Mutations in a minibinder against a lasso peptide biosynthesis B2 protein

The target was the lasso peptide biosynthesis B2 protein from Clostridium.

Target sequence: MKKFRVVILSLINIFILDIELRINKFKDVIGKYCDKYEKAETKVYWNCSEDEKVKLQEELDRTIIAIENASELYPFNAKCLHRTLIGYKFLRNKYHIPVKFVIGVKKFPFDSHAWLKWTDEFGGKNVFESEENTNKYQIIIDSSTYRNGVNL

Starting minibinder sequence: VVTREELAEKGYSLEEVDEDADAFLEYLGYDDSDSEARKANFRRVFRELFAKYPGNGVSVADVKERFNLY

The two are predicted to dock like this:
């Protein structure tokens, strides 16, 4: 069954996040997300059986697809940061999947990009983008090392 | 550690690379309350990034539009 509930929730969260990004500084928005969702208990995932981890991977995949669908429906141009922060929120808060978000920069053409990775203790691989698509970016922000008001 | 000479061989001054790093930091809304460690980290990443590529005269003059993050 298609999970319209998750698509609708994703749209609502994209809209709220978009407003937050327009009203507040980027650093304050990502600080709030880290403060709220980095605390998600990764111990739950560490203790899962292999069968449970397979089911969680399926939930991860469905959640990412729903967020991508919501981003396509969103009329005000959701960007990589919107998808990434909503994925970070949903996967950590609802499913206790140990993901982090990262922001990287590349030179030609110059741009920046945000995406999700498994935390380093679980292999550090990209959640939904191929490693080839992101290997030109050099990571400059990593949610796993971010603290409110203190940035490394 | 990326050196001034390595950047010069690619066509960059150290100062212009650091200015681009500082511009990205400002684009993200970091200000005087931020740690010197973050500023040093952003500069380090930009120096490493720029050293990988030849200088083609690409500027970050339109920083916000060029960063395409949100």

All structures and effects on binding described here were predicted by computation, and none was measured experimentally.

(1) The first candidate carried Y30R, in a binder loop, and was predicted to impair binding severely relative to the starting design, which served as the reference. The tyrosine had rested against target K27, whereas the mutant could not be placed reliably on the target. Exchanging an aromatic ring for a positive charge beside a lysine may have turned useful packing into repulsion.

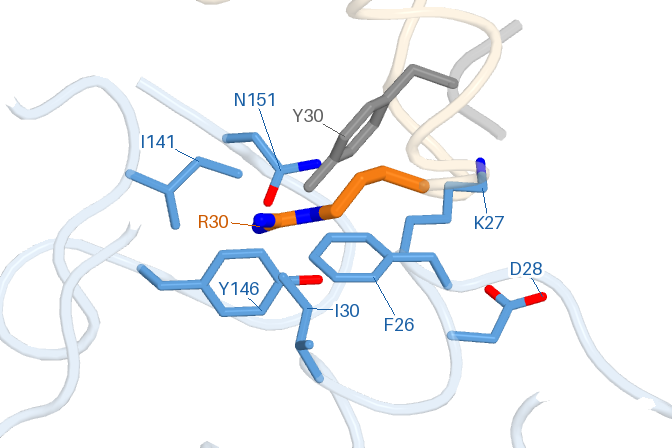
Y30R laid onto the reference pose near target F26, K27 and Y146, with the old side chain in gray, the new one in orange and target residues in blue. Here and below, any dashes link polar atoms that lie close in one sampled model; the text counts only contacts that most of the models share.

(2) R66G, in helix 4, was expected to enhance affinity. The arginine had only grazed target F110 and D111, while the glycine hydrogen-bonded through its backbone to target S112. Elsewhere, binder F24 reached target F110, and binder Y30 and R38 engaged target Y146, although some packing on target K107 and F108 was lost. Glycine's flexibility may have let the main chain settle against the target strand. This candidate became the reference.

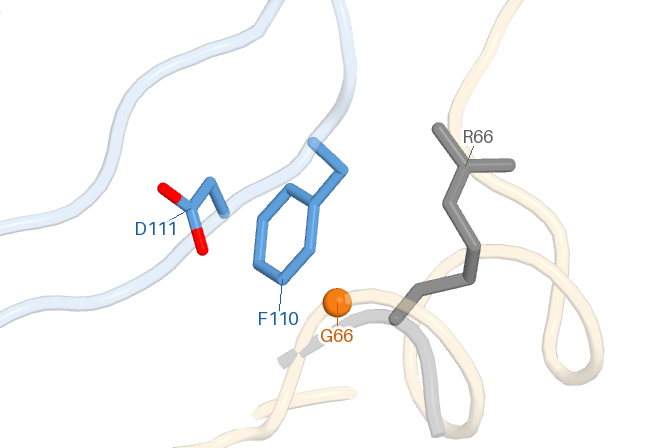
R66G beside target F110 and D111.

(3) In helix 3, V45L was predicted to be very harmful. Leucine touched target Q138 and I140 just as valine had, but neighbouring binder residues gave way: N41 lost its hydrogen bond to the backbone of target I140, and F42 and F46 left target I141 and I140, respectively. The longer side chain probably held the helix away from this strand.

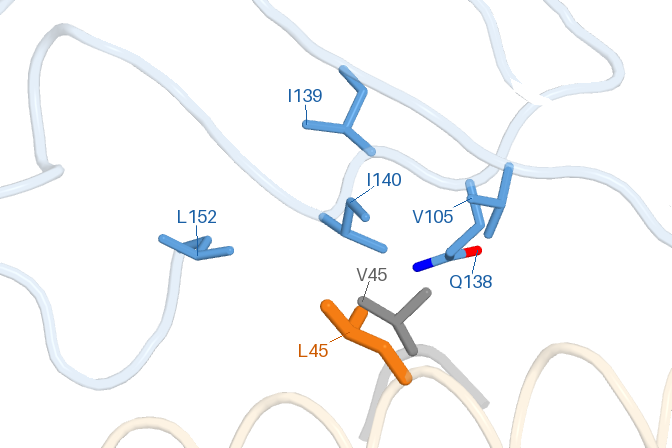
V45L with target V105, Q138 and I140.

(4) L69E, in the C-terminal loop, was expected to reduce affinity. The leucine had nestled among target F26, L81, I103, S112, H113 and A114 and shared a backbone hydrogen bond with L81. Glutamate kept none of this and merely brushed target K79, presumably because a carboxylate is costly to bury in a largely nonpolar pocket.

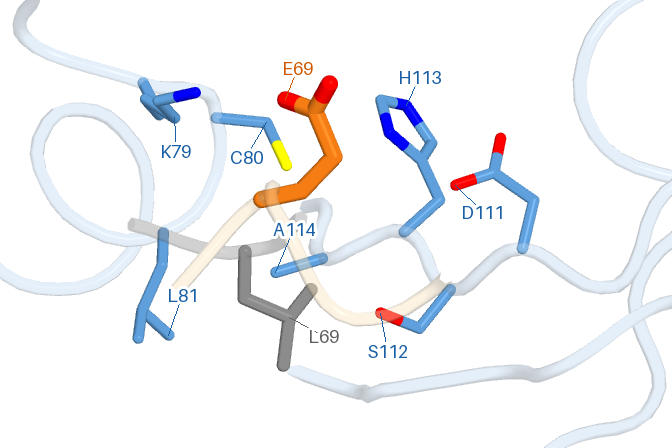
L69E near target K79, L81, H113 and A114.

(5) The helix 3 mutation F50M was expected to hurt considerably. Phenylalanine had lain against target K107, which methionine scarcely reached, and binder N41 and F42 lost their contacts with target I140 and I141. A rigid ring may support both the lysine's hydrocarbon stem and the seating of the helix better than a flexible chain does.

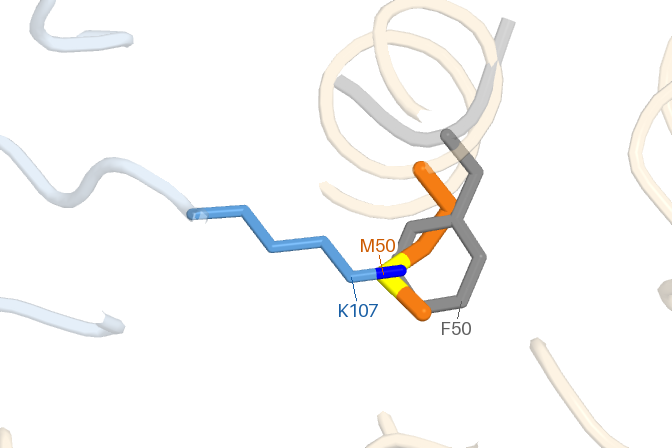
F50M beside target K107.

(6) L28E, in helix 2, was predicted to impair binding greatly. Leucine had packed against target F26 while its backbone hydrogen-bonded to that of target K27. No dependable arrangement of the complex emerged with glutamate, suggesting that the nearby lysines of the target could not compensate for the loss of nonpolar contact.

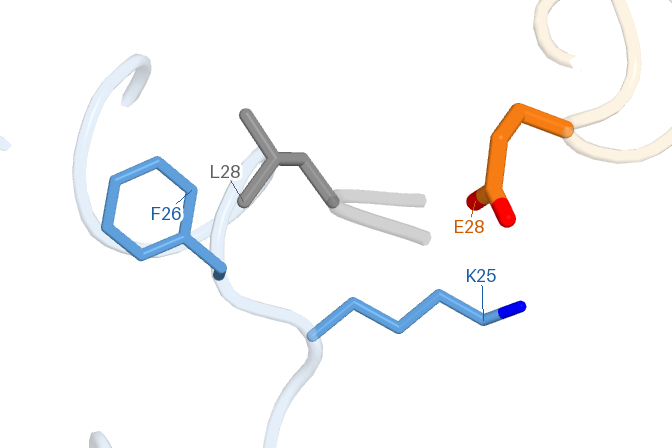
L28E laid onto the reference pose, with target K25 and F26.

(7) At the same position, L28Q was expected to reduce affinity sharply. Again the binder's placement was uncertain, leaving no new contacts to compare with leucine's packing on target F26. Because glutamine is neutral, charge alone could not explain both results, and the site more likely required a hydrophobic surface.

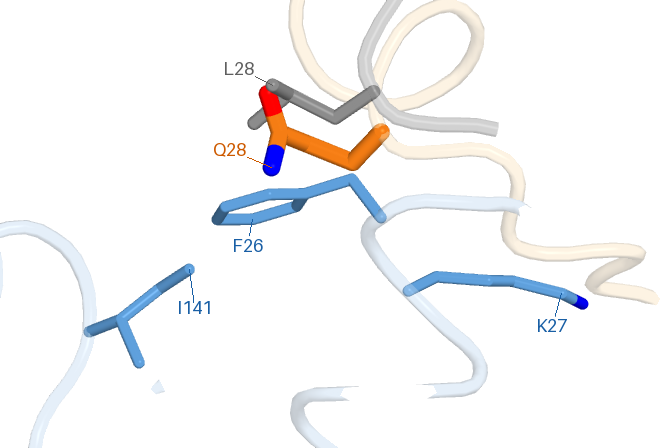
L28Q laid onto the reference pose, with target F26, K27 and I141.

(8) The loop mutation G29V and the helix 3 mutation N41R were together predicted to be very harmful. Binder G29 had made only glancing contact with target K27, and binder N41 had bonded to the backbone of target I140 and touched target L152. The mutant had no well-defined bound position. Valine may have strained a turn suited to glycine, but this candidate did not separate the two mutations.

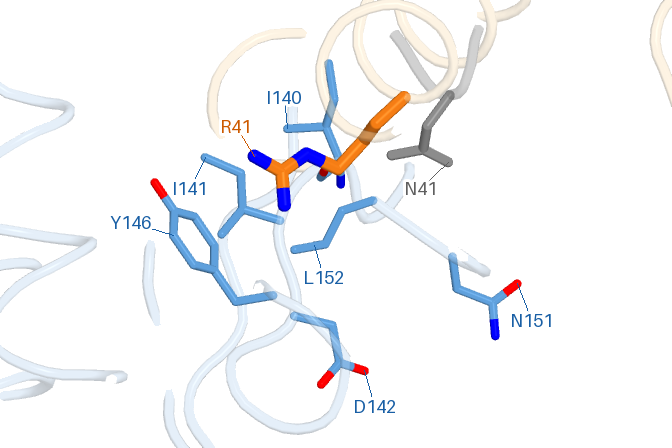
N41R laid onto the reference pose near target I140, N151 and L152.

(9) Combining Y30F in the loop with L49F in helix 3 was expected to hurt badly. Binder F30 stayed on target K27 but, lacking the hydroxyl, lost the hydrogen bond to target Y146, along with the packing there. Binder F49 added target K107 to leucine's contacts with V105, K106 and Q138, yet its helix lost contacts with target I140 and I141. The missing hydroxyl, the added bulk or both could have been responsible.

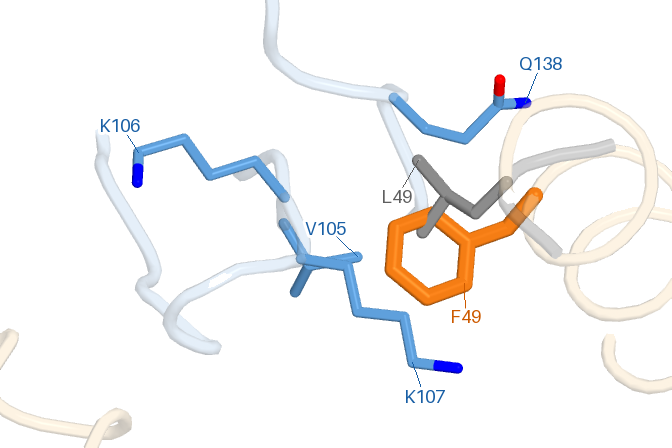
L49F among target V105, K106, K107 and Q138.

(10) L49A in helix 3, paired with G66I in helix 4, was predicted to impair binding severely. The complex could not be modelled with confidence. Alanine removed much of the side chain that had met target V105, K106 and Q138, while a branched isoleucine may have disturbed the backbone bonding to target S112. Their separate effects remained unknown.

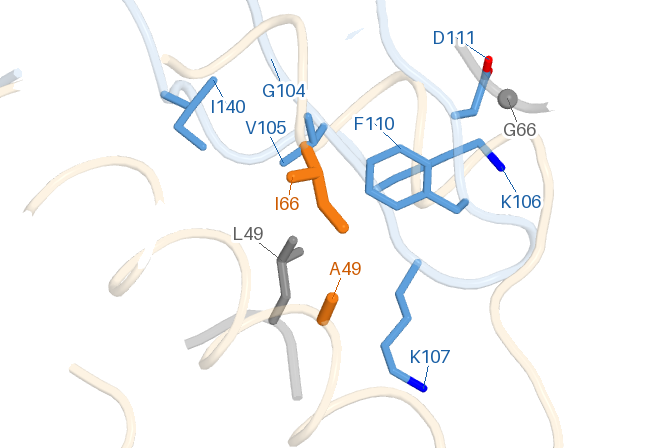
G66I and L49A laid onto the reference pose, with target V105, K106, F110 and D111.

(11) E48D, in helix 3, was expected to reduce affinity. Glutamate had hydrogen-bonded to target Q138, whereas aspartate found no lasting partner on the target. With the charge unchanged, the likely cause was reach, since aspartate is shorter by a methylene group.

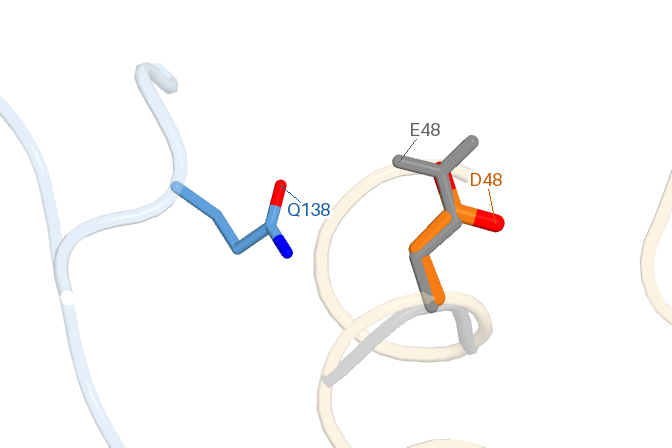
E48D beside target Q138.

(12) A candidate bearing V45A in helix 3 and G66A in helix 4 was predicted to be very harmful to binding. It yielded no trustworthy bound arrangement. Trimming the valine may have left a gap over target Q138 and I140, and even a methyl group at binder position 66 may have hindered the approach to target S112, but neither mutation was tested alone.

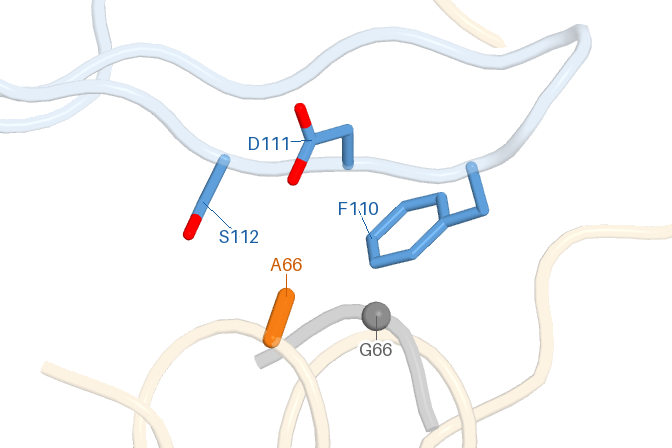
G66A near target F110, D111 and S112.

(13) R38K, in helix 3, was expected to hurt. Arginine had packed against target Y146 and L152 and bonded to the Y146 backbone, despite lying near the like charge of target R147. Lysine bonded to the backbones of target Y146, N151 and L152, but neither it nor binder Y30 packed on Y146, and binder N41 lost its bond to target I140. These losses apparently outweighed the new hydrogen bonds.

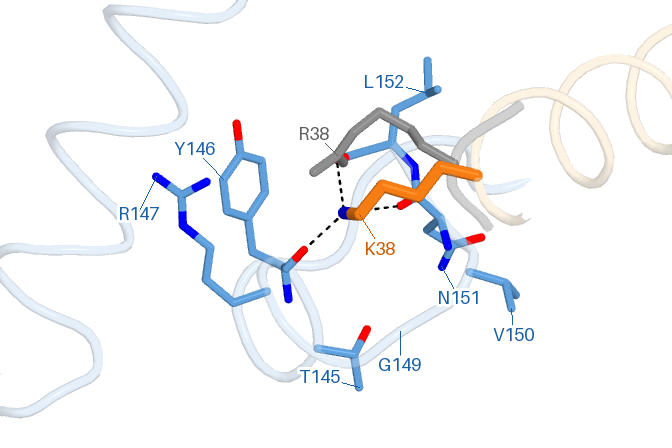
R38K with target Y146, R147, V150, N151 and L152.

(14) Two loop mutations, N56G and Y70R, were jointly predicted to be harmless, though without benefit, and were not retained. Glycine preserved the backbone hydrogen bond to target K107. Arginine traded tyrosine's packing on target L21, F26 and L81 for a bond to the L21 backbone, and binder L69 lost its backbone bond to target L81. The terminal position thus seemed fairly tolerant.

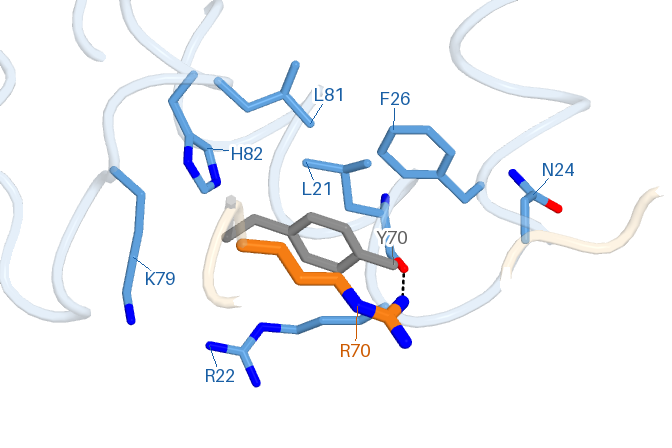
Y70R near target L21, F26 and L81.

(15) R38K together with L49Y, both in helix 3, was expected to reduce affinity greatly. Lysine engaged target L152 but not Y146. Tyrosine gained packing and a hydrogen bond at target K107 but gave up target V105, and the helix lost contacts with target I140 and I141. Since R38K alone had been less damaging, L49Y probably added to the harm, perhaps because the ring fitted poorly in leucine's place.

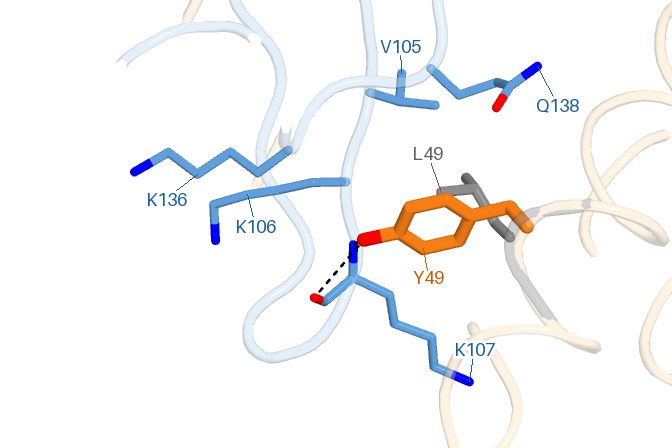
L49Y among target V105, K106, K107 and Q138.

(16) V58E, in the loop before helix 4, was predicted to improve binding. Valine had simply leaned on target K107 and F110, whereas glutamate formed a salt bridge with K107 and a hydrogen bond to the F110 backbone. Binder F46 and L49 also gained packing on target V105 and K107, respectively. The carboxylate presumably suited this site because both a positive charge and a backbone donor were within reach. The candidate, now carrying R66G and V58E, became the reference.

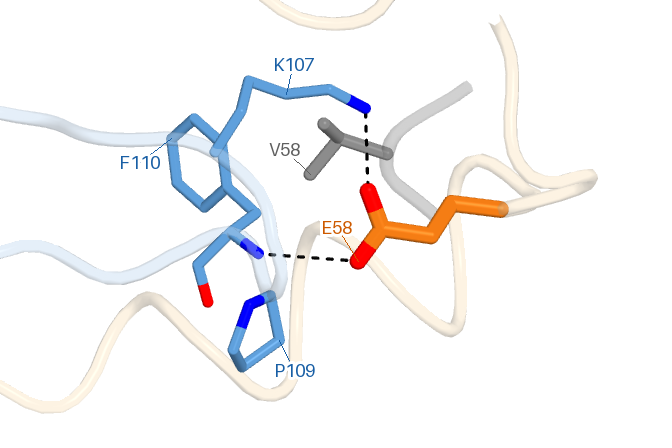
V58E with target K107, P109 and F110, the previous binder laid onto the new pose.

(17) Tried again on this reference, V45L was predicted to be harmful. Leucine remained on target I140, but a backbone hydrogen bond replaced the packing on target Q138, and binder R38 lost its hold on target Y146. A setback on both backgrounds suggested that this part of helix 3 had little room for more than valine.

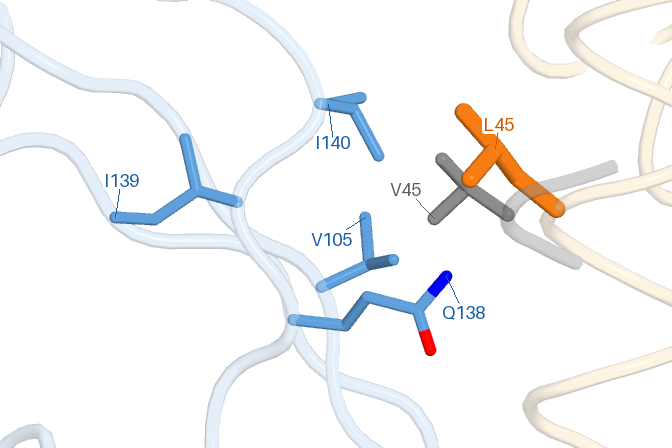
V45L beside target Q138, I139 and I140.

(18) N41R in helix 3 and N56G in the following loop were together expected to leave affinity about unchanged, and the reference was kept. Arginine bonded to the backbones of target I140 and N151, which asparagine had only skimmed, while glycine gave up the contact with target F108. Binder Y30 and R38 shifted from target Y146 to L152, so gains and losses may have cancelled. The tolerance of N41R here pointed tentatively to G29V as the problem in candidate 8.

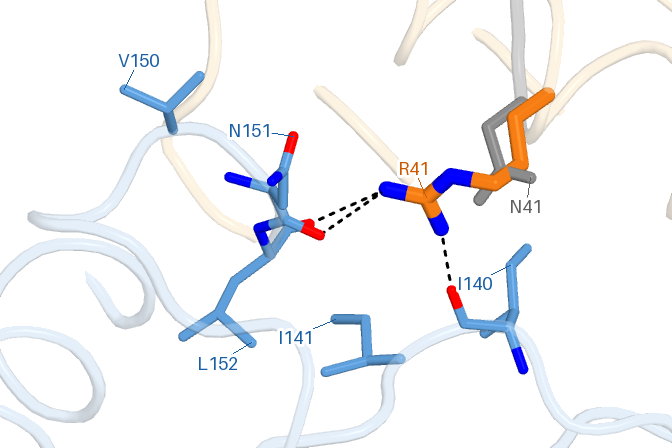
N41R near target I140, N151 and L152.

(19) L28Y in helix 2, combined with V63I in helix 4, was expected to enhance affinity greatly. Tyrosine retained leucine's packing on target F26 and its backbone bond to target K27, spread onto target K27, I30, I141 and Y146, and hydrogen-bonded to Y146. Nearby, binder Y27 met target F26, and binder D31 and S33 made polar contacts with target K27, although binder F24 and Y30 lost some packing. Isoleucine touched target F110, as valine had. The contacts suggested that tyrosine contributed more, by covering a hydrophobic patch, but no candidate isolated it. Both mutations were kept.

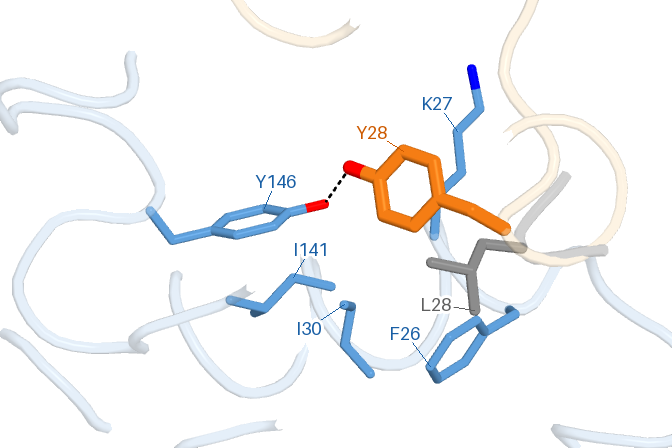
L28Y among target F26, K27, I30, I141 and Y146.

Candidate 19 was the best design overall. It carried L28Y, V58E, V63I and R66G, and was predicted to bind far better than the starting design, with a confidently modelled interface.

Final sequence: VVTREELAEKGYSLEEVDEDADAFLEYYGYDDSDSEARKANFRRVFRELFAKYPGNGESVADIKEGFNLY

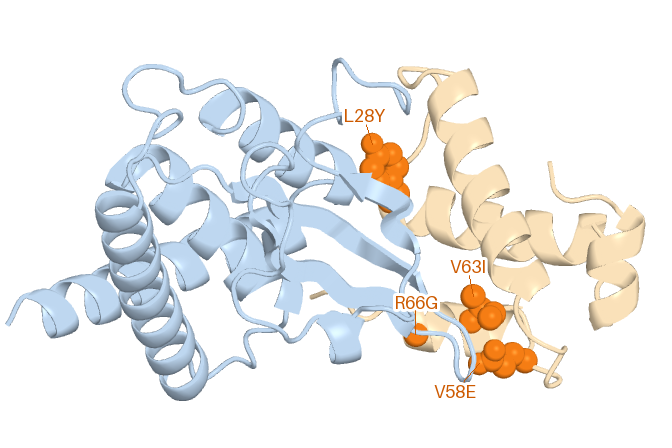
The final complex, with the target in pale blue, the binder in pale orange and the side chains that differ from the start as orange spheres.

Taken together, the predictions favored a binder with well-fitted hydrophobic anchors. Binder position 28 needed a large, mostly nonpolar side chain over target F26, and the best design used a tyrosine that also reached target I141 and Y146. Leucine at position 69 suited the pocket around target L81 and I103. Along helix 3, the preferred residues were valine at 45 against target I140, phenylalanine at 50 against target K107 and, on the evidence of paired mutations only, leucine at 49 against target V105.

Around these anchors, the predictions favored glutamate at binder position 58 for target K107, glutamate at 48 for target Q138, arginine at 38 for target Y146, and glycine at 66 for backbone bonding to target S112. Binder positions 41, 56 and 70 appeared more permissive in the combinations tried. The changes to avoid were glutamate or glutamine at 28, glutamate at 69, arginine at 30 and extra bulk at 45 and probably 49. Even conservative substitutions were predicted to impair binding when they shortened a polar contact or loosened helix 3 from target I140 and I141.